# A nanobody against a GIY-YIG nuclease family protein

A phenylalanine on a strand near the N-terminus was the most distinctive residue of this site on a GIY-YIG nuclease family protein from Chitinibacteraceae. The starting binder, a 118-residue nanobody, met it with CDR2, while its other loops and framework reached across further strands and helices. Nothing here was measured; every structure and every effect is a prediction.

Target sequence: MQPWFVYILQCRDGSLYTGVAVDVAKRFAAHQAGKGAKYTRAHPPESIALTLPCINRSVAQKIEYAIKQLSVQQKRCWIAGDLTQLAGRFAQNEKGIWLEPSPCLVFEDIPIVVVSDQL

Starting nanobody: EVQLQESGGGLVQAGGSLRLSCAASGSISKYNSLGWYRQAPGKQREVVAVIFINSFTSYVDSVKGRFTISRDNAKNTVYLQMNSLKPEDTAVYYCNVYRAGGGGEDEWGKGTLVTVSS

Computed backbone of the complex, before any changes:
């Protein structure tokens, strides 16, 4: 099975665009041709800043959603290789492909303690 | 700041082969995306091939099966093997690396000209 990828594009104006695809180069070319998304028609992409291989579309979409919740500064940290927040929520196999997150069972069998930073 | 130097371009007959090299002045092992782009006269620079940190690769449809991107982290070099060249492949080929940090460190080489004669 071919992996799915989460990708982040750097646009010419410095903005970042996040998406998912099976074929990142083909998707990038579609964005450059104005056939990718409304955002990238107004903000032409220049280069590929980050790709994350995922086991399937579902994982890629979950990670895409997580990236879209980040501040610009946090996105830059992930692009720089600091994926500790991602690794706290998702596992990787031996080839570095991102997998389905394990259900967090820490809170099921213990009293709820309000700790906002709990992973 | 990483400096990139492309080499290997030149004039070749259709059906021929060339191997492009992109030597980086620093380590490429921590870049998320390394790639080759090309720009024909009067056209927008387009992606050709990219190689990711996990050695996954992606190619634009027009070069699939003919071009192969690879990297040698020990030599800080990215390669593009170009086979079965066509006149439509004539362009200036640019190496690109993306190194995130403060301000986005998208680095481009100066380019190497590939001319494919019919």
């Amino acid at each position: 099975m071919q992996p799915w990828f989460v990708y982040i594009l750097q646009c010419r104006d410095g903005s970042l665009y996040t998406g998912v695809a099976v074929d990142v180069a083909k998707r990038f070319a579609a964005h450059q041709a104005g056939k990718g998304a409304k955002y990238t028609r107004a903000h032409p992409p220049e280069s590929i800043a980050l790709t994350l291989p995922c086991i399937n579309r579902s994982v890629a979409q979950k990670i895409e959603y997580a990236i879209k919740q980040l501040s610009v500064q946090q996105k830059r940290c992930w692009i720089a290789g600091d994926l500790t927040q991602l690794a706290g929520r998702f596992a990787q196999n031996e080839k570095g492909i991102w997998l389905e997150p394990s259900p967090c069972l820490v809170f099921e069998d213990i009293p709820i303690v309000v700790v906002s930073d709990q992973l | 700041e990483v400096q990139l130097q492309e080499s290997g371009g030149g004039l070749v007959q259709a059906g021929g082969s060339l191997r492009l090299s992109c030597a980086a002045s620093g380590s490429i092992s921590k870049y998320n995306s390394l790639g080759w782009y090309r720009q024909a006269p009067g056209k927008q620079r387009e992606v050709v091939a990219v190689i990711f940190i996990n050695s996954f690769t992606s190619y634009v449809d027009s070069v699939k099966g003919r071009f192969t991107i690879s990297r040698d982290n020990a030599k800080n070099t990215v390669y593009l093997q170009m086979n079965s060249l066509k006149p439509e492949d004539t362009a200036v080929y640019y190496c690109n690396v993306y190194r995130a940090g403060g301000g986005g460190e998208d680095e481009w080489g100066k380019g190497t000209l590939v001319t494919v004669s019919s």

Numbering runs sequentially along each chain, not by an antibody scheme, and residues belong to the nanobody unless marked as the target's. Each round was compared with the parent sequence, meaning the best design up to that point.

## CDR3 and the target helix around A80

Round 1 combined Y98I and A100V. Y98 had hydrogen-bonded to target Q10 and R76 and lain against target I48, A49 and I79, while A100 rested on target A80. Versus the parent sequence, predicted binding was far weaker. No reliable binding arrangement emerged. Removing the well-connected tyrosine was a plausible cause, but the two changes could not be separated.

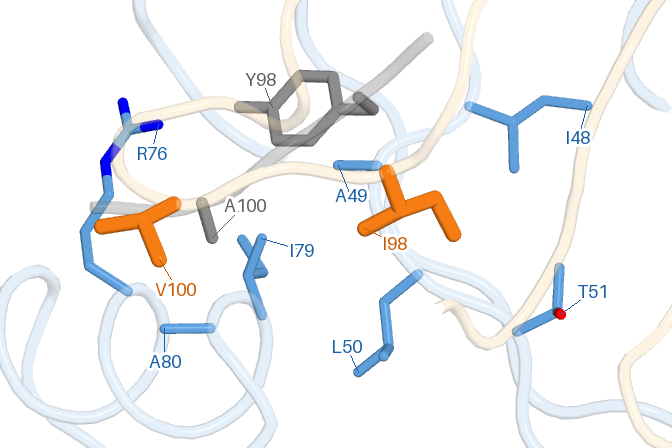
Y98I and A100V near target I48 to T51, R76, I79 and A80, with old side chains gray, new ones orange and target residues blue. The close-ups each come from a single predicted structure, whose polar contacts are dashed; the description keeps to bonds found in a majority of the models.

Round 2 tried A100S, adding a hydroxyl to the methyl that touched target A80. Once this change was made, the modelled interaction was undermined. Serine kept the contact, but N54 lost its hydrogen bond to the backbone of target K95. Nothing local explained the decline.

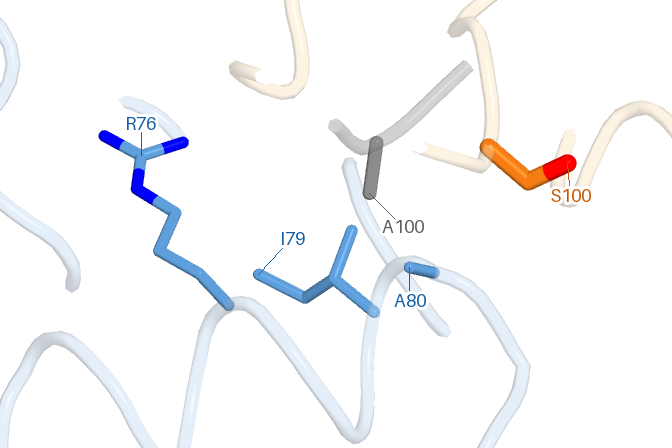
A100S beside target R76, I79 and A80.

Round 3 made R99L, at an arginine with no lasting target contact. The variant was predicted to perform worse than the parent sequence. Leucine made no lasting contact either, but Y98 lost its bond to target R76, and N32 switched backbone partners from target I79 to T51. This suggested an indirect effect through loop shape.

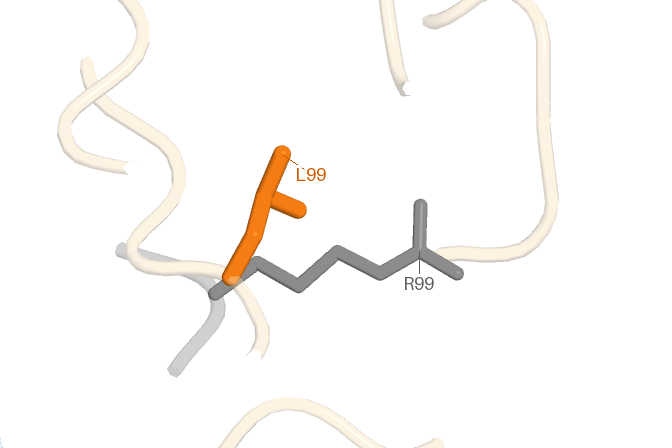
R99L, with no target residue near enough to be drawn.

## Polar patches at target D23 and E46

Round 4 paired S58Y with A100F. S58 had hydrogen-bonded to target D23 and the backbone of target V24 and A25, and A100 still sat on target A80. The pair greatly weakened predicted binding, leaving no dependable model of the complex. Either ring may have been too bulky for a place held by a small residue.

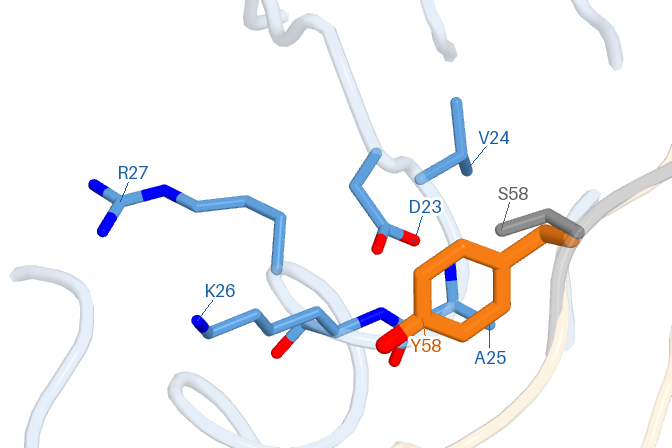
S58Y laid onto the earlier design's pose, beside target D23 to R27.

Round 5 introduced E105L and D106N. E105 had no regular partner, while D106 hydrogen-bonded to target S47 but sat near the like charge of target E46. Compared with the parent sequence, computed binding was stronger, and both changes were kept.

N106 bonded to both target E46 and S47, and L105 stayed unengaged. The bonds from N54 to target K95 and from Y98 to target R76 were lost. Replacing a repelled carboxylate with an amide that can donate hydrogen bonds probably helped, although E105L also removed negative charge and may have contributed.

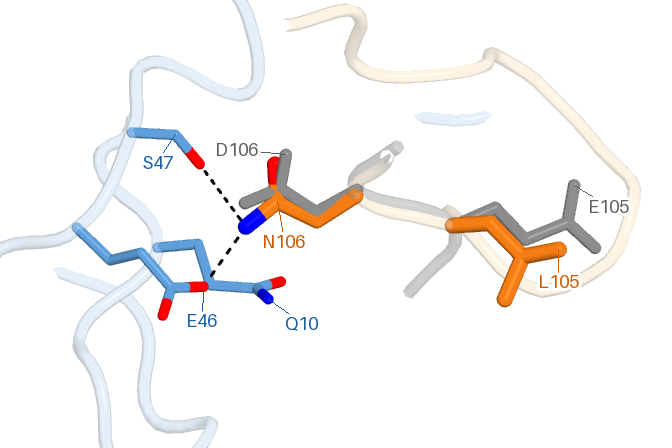
D106N and E105L with target Q10, E46 and S47.

## Position 100 at the CDR3 rim

Round 6 returned to A100S, where alanine still leaned on target A80. With the change made in this background, the predicted interaction was strengthened, and serine was carried forward. It only grazed target A80, but Y98 gained a hydrogen bond to target S47, and W108 settled against that same residue. Since the identical change had hurt in round 2, its effect apparently depended on the neighbours at 105 and 106.

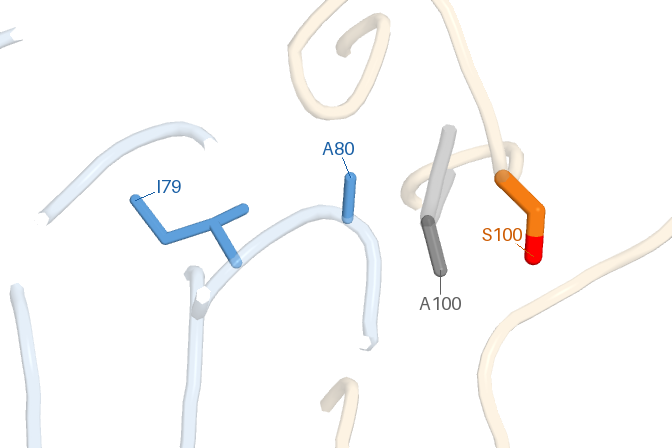
A100S next to target I79 and A80.

## The aromatic contacts of CDR2 and CDR3

Round 7 combined V50I and F56L. V50 had touched target I48, and F56 had covered target P3, F5, P53 and I97. Against the target, this variant was predicted to do far worse than the parent sequence. I50 added target V24 and A25, but L56 reached only target F5. Leucine probably could not replace a flat ring against the prolines, though crowding by I50 remained possible.

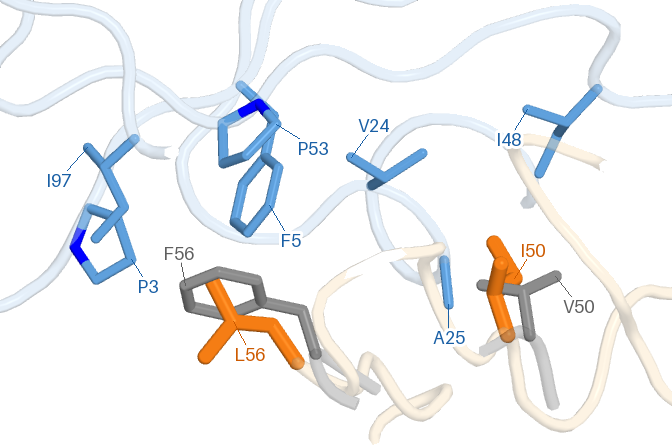
F56L and V50I among target P3, F5, V24, A25, I48, P53 and I97.

Round 8 made S58D and Y98F. S58 still bonded to target D23 and the adjoining backbone, while Y98 bonded to target S47 and contacted target Q10, A49 and I79. Together the changes sharply weakened modelled binding. The nanobody shifted, F98 retained only target Q10 and A49, and D61 lost its salt bridge to target K26. D58 kept the backbone bonds but put a negative charge beside target D23. Both that repulsion and the missing hydroxyl could have mattered.

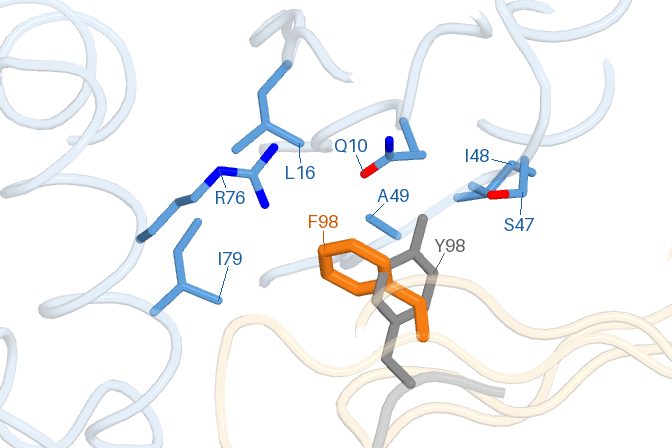
Y98F with target Q10, L16, S47, I48, A49, R76 and I79.

Round 9 brought F56Y and G104Q. F56 had spanned target P3, F5, P53 and I97, whereas G104 merely brushed target R76, I79 and A80. Relative to the parent sequence, predicted binding was stronger, so both changes stayed.

Y56 held the same patch except for target I97, and Q104 found no steady partner. Elsewhere, N32 gained contact with target A49, while V47 moved from target A25 to A29 and bonded through its backbone to target Q32. A small reseating may have produced the gain, but neither change could be credited alone.

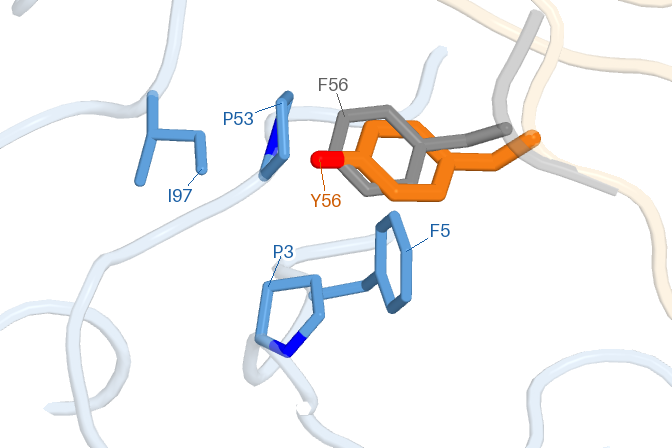
F56Y against target P3, F5, P53 and I97.

Round 10 tested Y98N. By then the tyrosine hydrogen-bonded to target Q10 and nestled against target I48, A49 and I79. Once it was replaced, the computed interaction was severely undermined. N98 bonded to the backbone of target I48 but otherwise met only target A49, and N32 and S33 lost contacts along that strand. A short amide seemed unable to fill the ring's space.

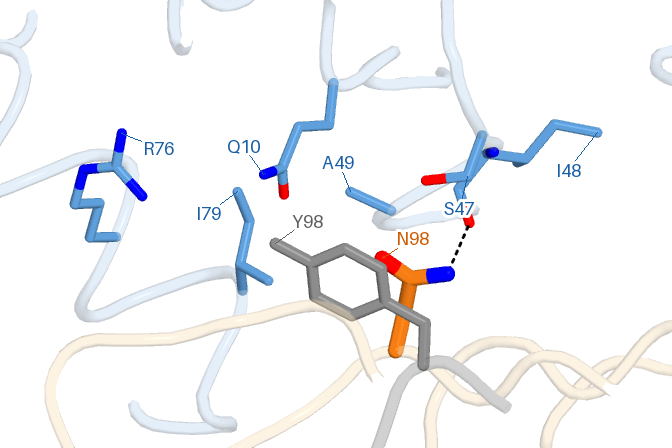
Y98N among target Q10, S47, I48, A49, R76 and I79.

Round 11 tried Y98F alone, removing just the hydroxyl that bonded to target Q10. In the prediction, this variant performed far worse than the parent sequence. F98 still touched target Q10 and A49, but the hydrogen bond and the contacts with target I48 and I79 were gone. Taken with round 10, this implied that the position needed both the ring and its polar tip.

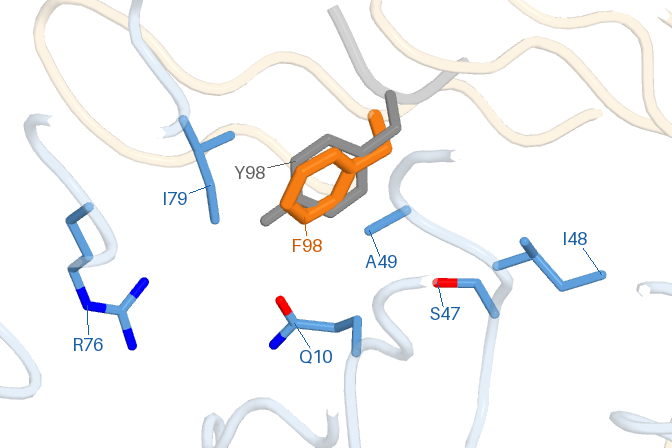
Y98F beside target Q10, S47, I48, A49, R76 and I79.

Round 12 combined I53L with Y56F. I53 had lain on target T51 and P53, bonding to the threonine through its own backbone, and Y56 covered target P3, F5 and P53. The pair left predicted binding about unchanged, and the parent sequence was retained. L53 only skimmed target T51, while F56 regained target I97. Either both changes were nearly neutral or their effects cancelled.

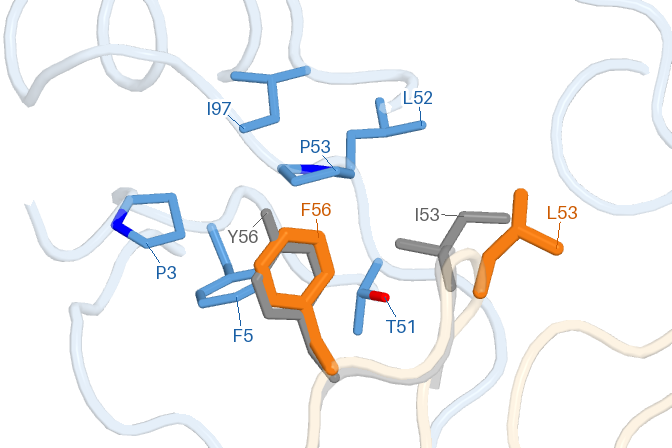
Y56F and I53L with target P3, F5, T51, L52, P53 and I97.

## Around target V24 and S47

Round 13 isolated S58D, at the serine bonded to target D23 and the backbone of target A25. Versus the parent sequence, expected binding was far weaker. The nanobody could not be placed with confidence, so there were no new contacts to read. Repulsion from target D23 was the likely reason, consistent with the close approach of the two acids in round 8.

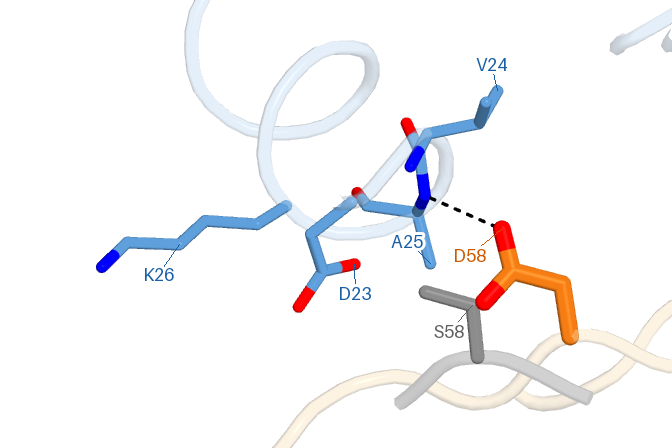
S58D beside target D23, V24, A25 and K26.

Round 14 made F52W, enlarging a ring that sat among target F5, V24 and T51. With tryptophan in place, the predicted interaction was badly undermined, and no trustworthy complex resulted. The larger indole probably did not fit a space that suited phenylalanine.

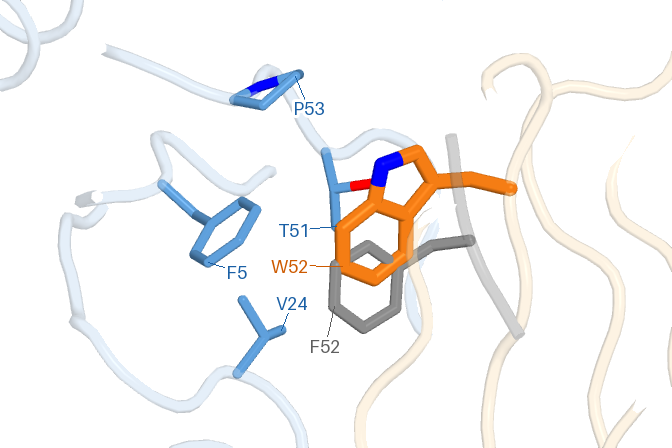
F52W among target F5, V24, T51 and P53.

Round 15 tried N96T, at an asparagine that made only glancing contact with target S47. The variant was computed to perform far worse than the parent sequence and had no convincing bound position. So slight a contact did not explain this. A branched side chain at the base of CDR3 may have disturbed the loop.

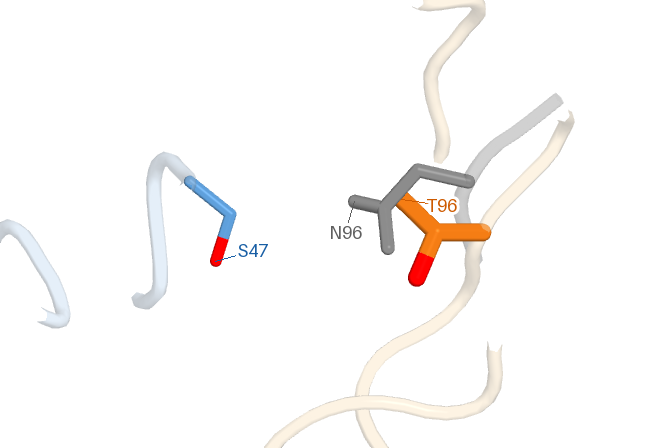
N96T near target S47.

## The outer stretch of CDR2

Round 16 introduced Y59I, where tyrosine had lightly touched target D23, A25 and K26. The change weakened predicted binding. I59 still brushed target D23 and A25, but I53 lost both its backbone bond and its packing with target T51. The tyrosine may therefore have served to support the shape of CDR2.

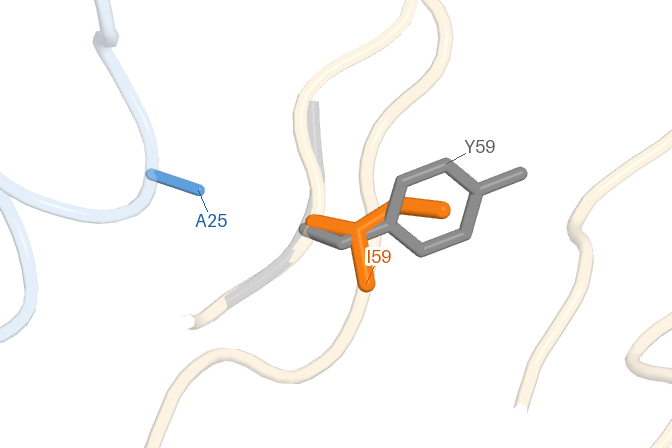
Y59I near target A25.

Round 17 paired Y56Q with Y59F. Y56 had rested on target P3, F5 and P53, with Y59 at the fringe of target D23, A25 and K26. Next to the parent sequence, modelled binding was far weaker. Q56 kept only target F5, F59 grazed target D23 and A25, and N32 and S33 lost strand contacts. Losing the proline contacts echoed round 7 and pointed to the missing ring at 56, although Y59F was never tested alone.

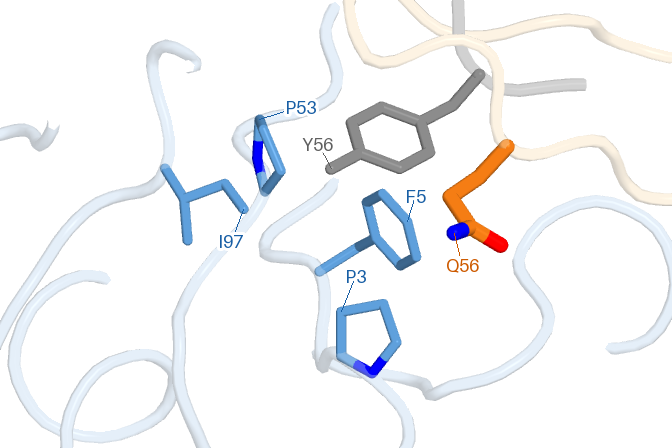
Y56Q with target P3, F5, P53 and I97.

## The interface as a whole

The best design came from round 9. It carried F56Y, A100S, G104Q, E105L and D106N, and was predicted to bind far better than the start, with a confidently modelled interface.

Final nanobody: EVQLQESGGGLVQAGGSLRLSCAASGSISKYNSLGWYRQAPGKQREVVAVIFINSYTSYVDSVKGRFTISRDNAKNTVYLQMNSLKPEDTAVYYCNVYRSGGGQLNEWGKGTLVTVSS

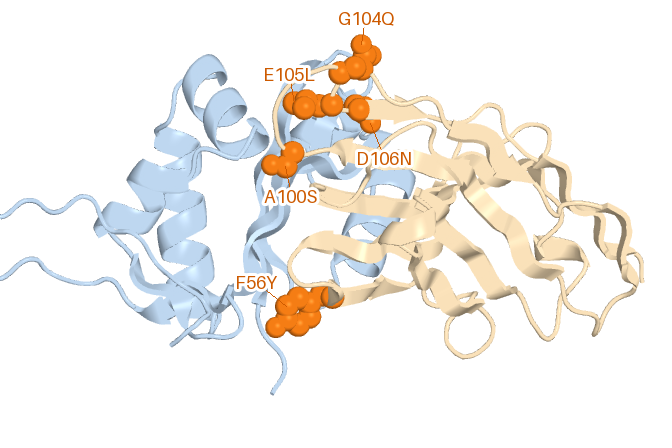
The final complex, with the target pale blue, the nanobody pale orange and the side chains that differ from the start as orange spheres.

The predictions favored an interface built on three rings: tyrosine at 98, reaching target Q10 while lying against target I48, A49 and I79; phenylalanine at 52, among target F5, V24 and T51; and tyrosine, or probably phenylalanine, at 56, over target F5 and the prolines. Near the target's acids they favored compact, neutral hydrogen-bond donors, with serine at 58 facing target D23 and asparagine at 106 facing target E46. Untested but present in the model were the bonds from N32 and S33 to the target backbone, Y37 and V47 on target F28, and salt bridges from D61 and K64 to target K26 and D23.

The predictions argued against aspartate at 58, tryptophan at 52, losing the ring or hydroxyl at 98 and, on evidence from paired changes only, a non-aromatic residue at 56. They also favored leaving Y59, N96 and R99 in place despite their scant target contact, and favored serine at 100 only after positions 105 and 106 had changed.